# A nanobody against ribosome-binding factor A

The target is ribosome-binding factor A from a Bryobacterales bacterium.

Target sequence: MDVRRSARVAEAIRDELTELIGFELTDPRLKGVSVSRVEVSPDMRHASVLMVVPGSEAEQKTALNALDHAAPHLRHQLATRLDLRRTPELGFAIERWEEAPERVQILLQRAKKTRGRG

Starting nanobody, numbered sequentially along the chain: QVQLQESGGGLVQAGGSLRLSCAASGRTFSLLAMGWFRQAPGKEREFVAAIIWSDGITKYVDSVKGRFTISRDNSKNTVYLEMNSLKPEDTAVYYCGAFRILSDSRDDPSSVDYWGQGTQVTVSS

All structures and binding changes here are computed by a prediction model, not measured.

## The CDR1 and CDR3 loops

Q: What do the nanobody mutations F29L in CDR1 and D113W in CDR3 do together?

A: Predicted affinity falls. F29 lies against the target's H46, E89, L90 and G91, a strand surface that leucine gives up for S48 as the binder shifts. W113 reaches target L64 and N65, where aspartate only grazed K61, but this apparently does not compensate.

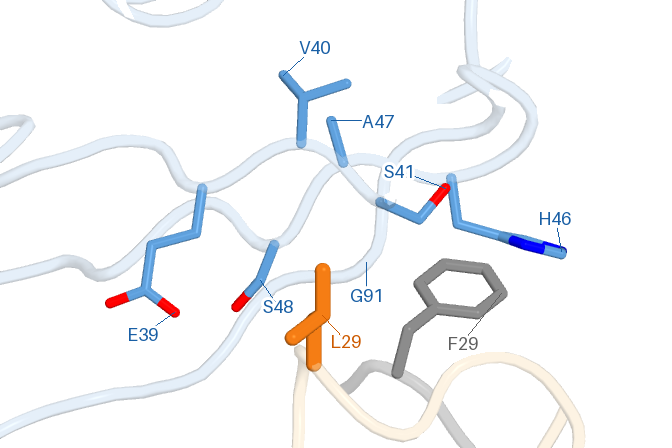
F29L near target H46, S48 and G91, with the old side chain gray, the new one orange and target residues blue. The close-ups each come from a single predicted structure, whose polar contacts are dashed; the description keeps to bonds found in a majority of the models.

Q: How do two aromatic residues in CDR3, R100Y and D104W, fare?

A: The calculation strongly disfavors them. R100 forms a salt bridge with target D68, and D104 with target R103. Both binder charges disappear, and the model cannot place the variant reliably. Either mutation could be responsible.

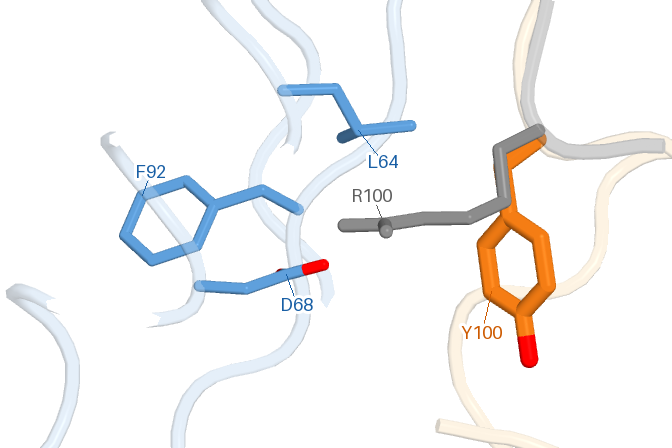
R100Y with target L64, D68 and F92.

Q: What about I101H, also in CDR3?

A: By the model, this variant is less likely to bind. I101 nestles between target Q60, K61 and L64 on a helix and I94 on a strand. Histidine meets target R96 instead, and the binder moves, breaking the hydrogen bonds from its L102 to target I94 and its S111 to target E57. A polar ring seems a poor match for isoleucine's niche.

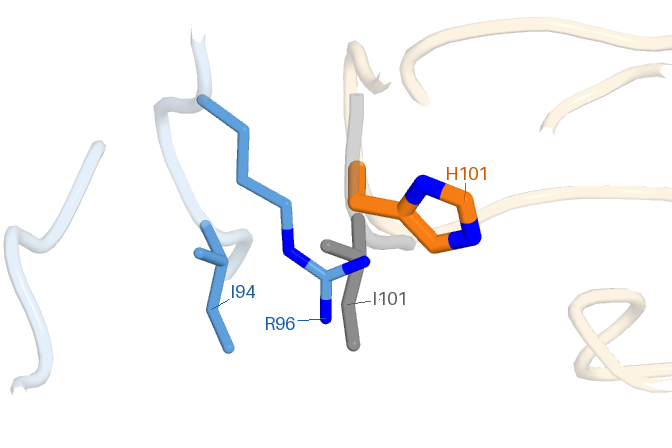
I101H with target I94 and R96, the old binder laid onto the new pose.

Q: Suppose CDR3 becomes more acidic, through L102E and S105D?

A: Predicted affinity falls sharply. L102 pairs its backbone with target I94, while S105 just brushes target E57. No dependable complex emerges for the variant, so repulsion from E57 is only a possibility.

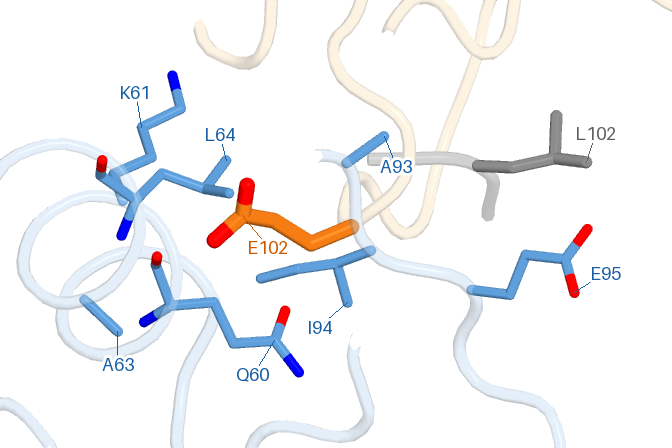
L102E laid onto the earlier design's pose, near target A93, I94 and E95.

Q: What happens with R100V alone?

A: It is heavily disfavored by the calculation. Besides pairing with target D68, arginine rests against L64 and hydrogen-bonds to the backbone of F92. Short, uncharged valine probably cannot replace this, although its placement is too uncertain to inspect.

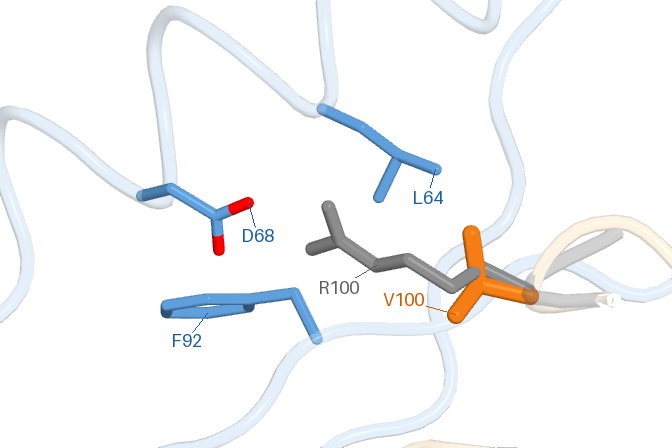
R100V beside target L64, D68 and F92.

Q: And a larger hydrophobic residue, R100F?

A: Predicted affinity falls, though less steeply. F100 keeps the backbone pairing with target I94 but loses arginine's contacts with L64, D68 and F92. In the shifted complex, binder S30 gains a hydrogen bond to target F92, and binder R27 loses its bond to L90. Bulk alone appears insufficient, and the starting nanobody remains the best design so far.

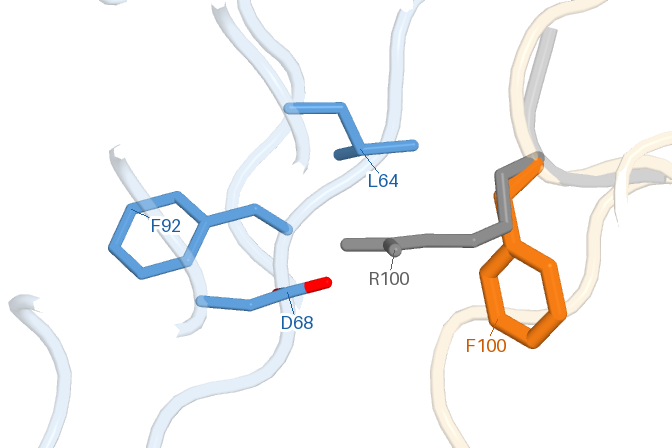
R100F beside target L64, D68 and F92.

## The middle of CDR3 and its surroundings

Q: Does the small CDR3 mutation S103N matter?

A: Yes, predicted affinity rises, making this the best design so far. Serine skims target R96, and asparagine skims both E57 and R96. Its longer amide may suit these charged neighbors, but such faint contacts do not really explain the gain.

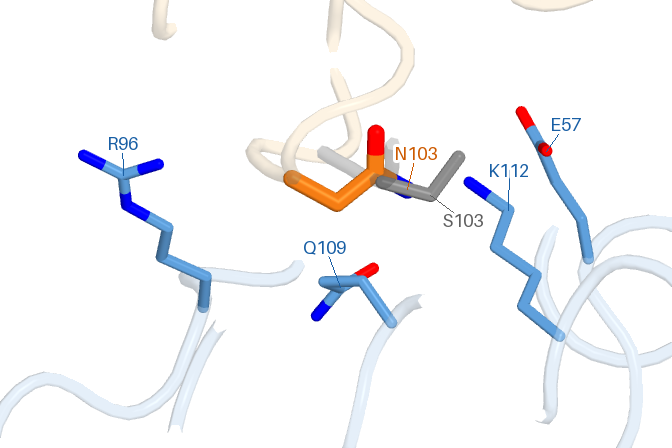
S103N near target E57 and R96.

Q: With N103 carried forward, what do F29N and R100N bring?

A: The model finds binding far less likely and offers no trustworthy arrangement. The pair removes both the ring covering the target's strands and the charge facing its D68, and their shares of the loss cannot be separated.

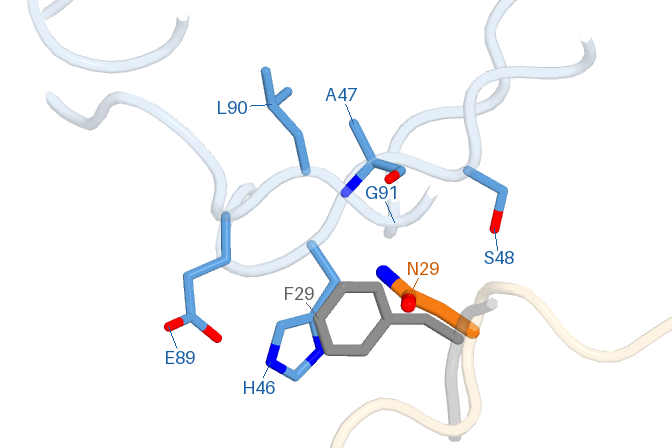
F29N laid onto the earlier design's pose, with target H46, E89, L90 and G91.

Q: How does CDR3 take two tyrosines, N103Y and S105Y?

A: They are strongly disfavored by the calculation. Y103 presses against target E57 and R96, which asparagine only skimmed, while Y105 finds no lasting partner. The binder shifts, and its R100 loses the hydrogen bond to target F92. The added bulk may disturb a more valuable contact.

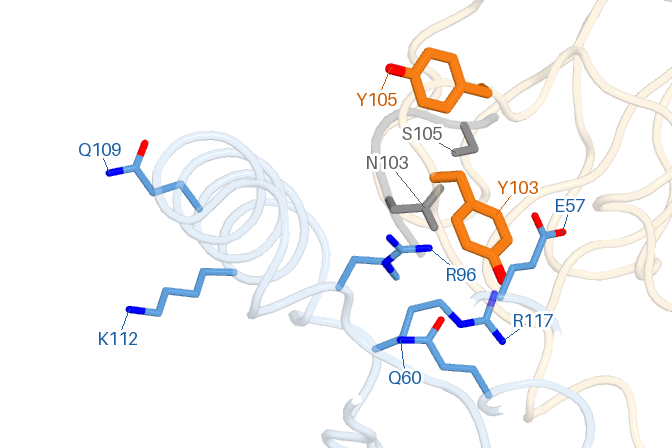
N103Y and S105Y with target E57, Q60 and R96.

Q: What if the aromatic residues go elsewhere in CDR3, as L102Y and R106W?

A: Predicted affinity rises, and both mutations join the best design so far. Y102 retains leucine's backbone pairing with target I94, lies against E95 and R96, and hydrogen-bonds to R96, while binder L32 leaves target A93. Neither residue at 106 holds a steady target contact. That makes tyrosine the likelier contributor, but this trial does not isolate it.

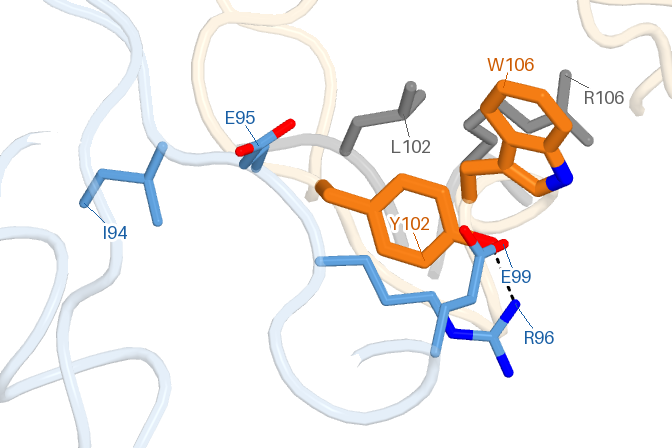
L102Y and R106W with target I94, E95, R96 and E99.

Q: On that background, what follows from L32A in CDR1 and F99R in CDR3?

A: The calculation favors the pair, and both are kept. L32 leaned on target I94 and E95, whereas alanine hardly reaches A93 and I94. Binder position 99 has no stable target partner before or after.

Elsewhere, binder F29 spreads onto target A47 and S48, the backbone of binder S54 bonds to target R37, and binder Y102 leaves target E95. The loops may be settling differently, through either mutation.

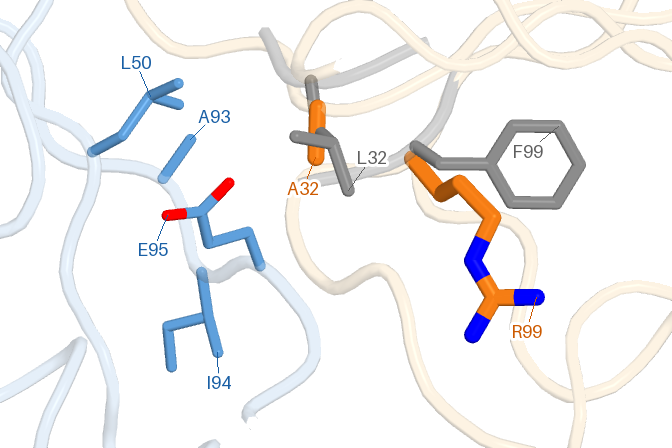
L32A and F99R with target L50, A93, I94 and E95.

## Contacts along the target's helix and strands

Q: What does a polar amide do at 101, as I101Q?

A: Predicted affinity drops a long way. Glutamine still touches target L64 and I94 and adds hydrogen bonds to Q60 and the backbone of E57. However, isoleucine's packing against Q60 and K61 goes, as do the bonds from binder N103 to target E57 and binder S54 to target R37. Burying an amide strips away its water, a cost the new bonds may not repay.

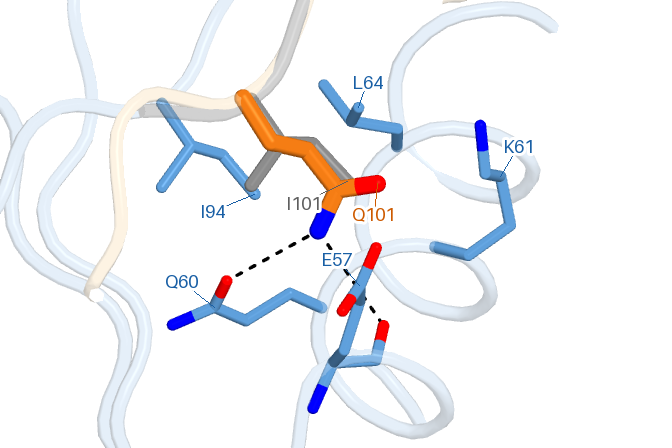
I101Q among target E57, Q60, K61, L64 and I94.

Q: How does F29L fare alongside S54A in CDR2?

A: This design is much less likely to bind, by the model. Leucine keeps target H46 and the backbone bond to S48 but surrenders the rest of the ring's footprint. Binder R27 lets go of target E89 and L90, and binder S30 of G91, suggesting that phenylalanine helps seat CDR1. A54 merely rests against target R37 without the earlier hydrogen bond, which may also contribute.

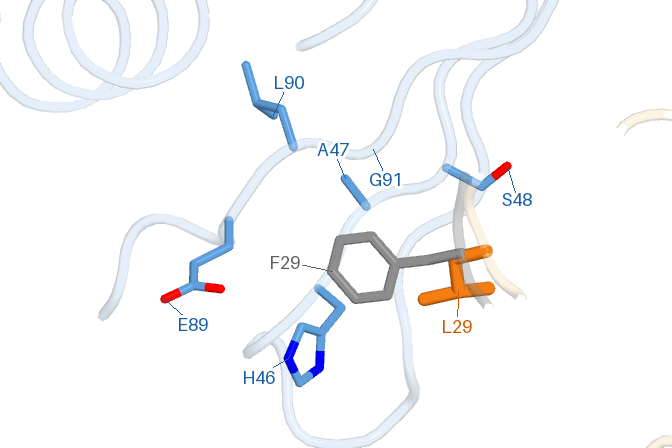
F29L with target H46, A47, S48, E89, L90 and G91.

Q: And F29L paired with its CDR1 neighbor A32D?

A: The calculation disfavors this by a wide margin. It yields no reliable complex, so any reason is conjecture: the broad ring is gone, and aspartate may bring a negative charge near target A93, I94 and the acidic E95.

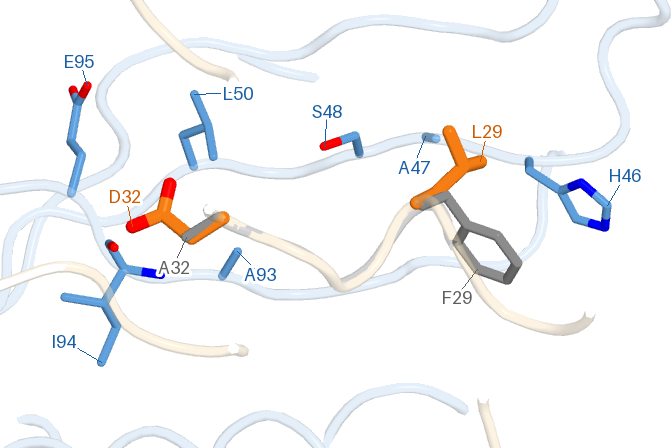
F29L and A32D laid onto the earlier design's pose, near target H46, S48, A93 and E95.

Q: What comes of R27F in CDR1 with I101N in CDR3?

A: A large fall in predicted affinity. F27 touches target E89 and G91 but cannot make arginine's salt bridge to E89 or hydrogen bond to L90. N101 bonds to target Q60 and keeps I94, yet loses K61 and L64. The binder moves, and a new salt bridge from its D55 to target R96 is apparently not enough.

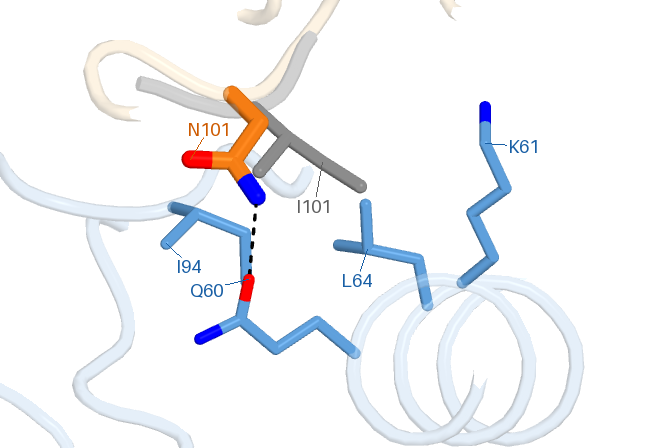
I101N among target Q60, K61, L64 and I94.

Q: What does F29S do on its own?

A: Binding becomes less likely, by the model. Serine keeps the backbone hydrogen bond to target S48, but its packing shrinks to that residue. With no second mutation involved, this is the clearest sign that the ring's coverage matters.

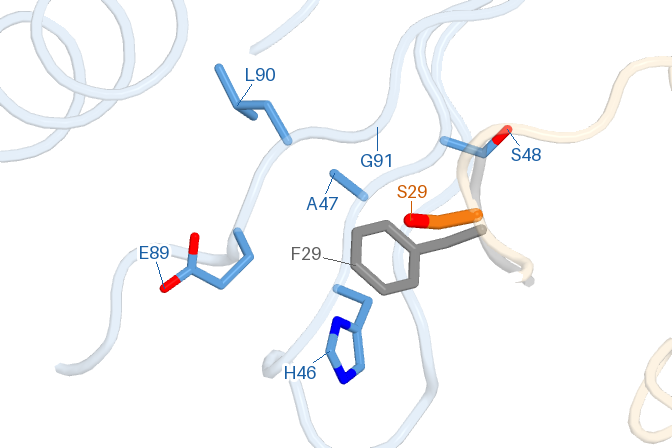
F29S with target H46, A47, S48, E89, L90 and G91.

Q: How does a positive charge at 102, Y102R, compare?

A: It is disfavored by the calculation, so tyrosine stays. Arginine preserves the backbone pairing with target I94 and R96 and still lies along R96, trading E99 for E95. Binder N103 loses its hydrogen bond to target Q60. A neutral ring may suit the positive R96 better, even though the variant eases a close approach between that residue and binder K59.

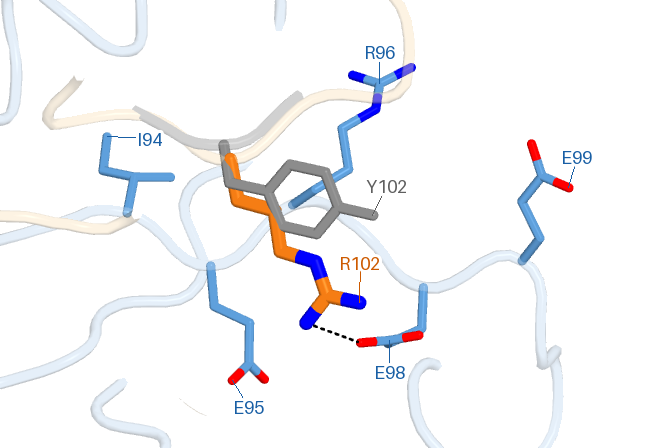
Y102R near target I94, E95, R96 and E99.

## The interface as a whole

The best design overall carries L32A, F99R, L102Y, S103N and R106W. Its predicted affinity is far above that of the starting nanobody, and its interface is modelled with confidence.

Final sequence: QVQLQESGGGLVQAGGSLRLSCAASGRTFSLAAMGWFRQAPGKEREFVAAIIWSDGITKYVDSVKGRFTISRDNSKNTVYLEMNSLKPEDTAVYYCGARRIYNDSWDDPSSVDYWGQGTQVTVSS

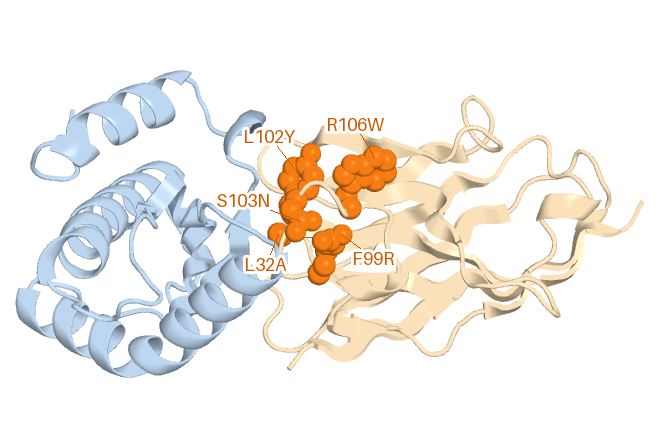
The whole final complex, with the target pale blue, the binder pale orange and side chains that differ from the start as orange spheres.

The predictions favor a CDR3 whose backbone pairs with the target at I94 and R96. Binder position 100 does best with arginine, long and positive enough to meet target D68, and 101 with hydrophobic isoleucine between helix and strand. Tyrosine is preferred at 102, against target R96. Asparagine suits 103, where it ends up hydrogen-bonded to target E57 and Q60, while binder D104 forms a salt bridge with target R96.

In CDR1, the predictions favor phenylalanine at 29, spread across the target's strands. Arginine at 27, facing target E89, and a small residue at 32 also fit, though the evidence for both comes from paired mutations. The calculations argue against shrinking F29, replacing R100 with a neutral residue, putting polar groups at 101, and adding acids together at 102 and 105 or tyrosines together at 103 and 105.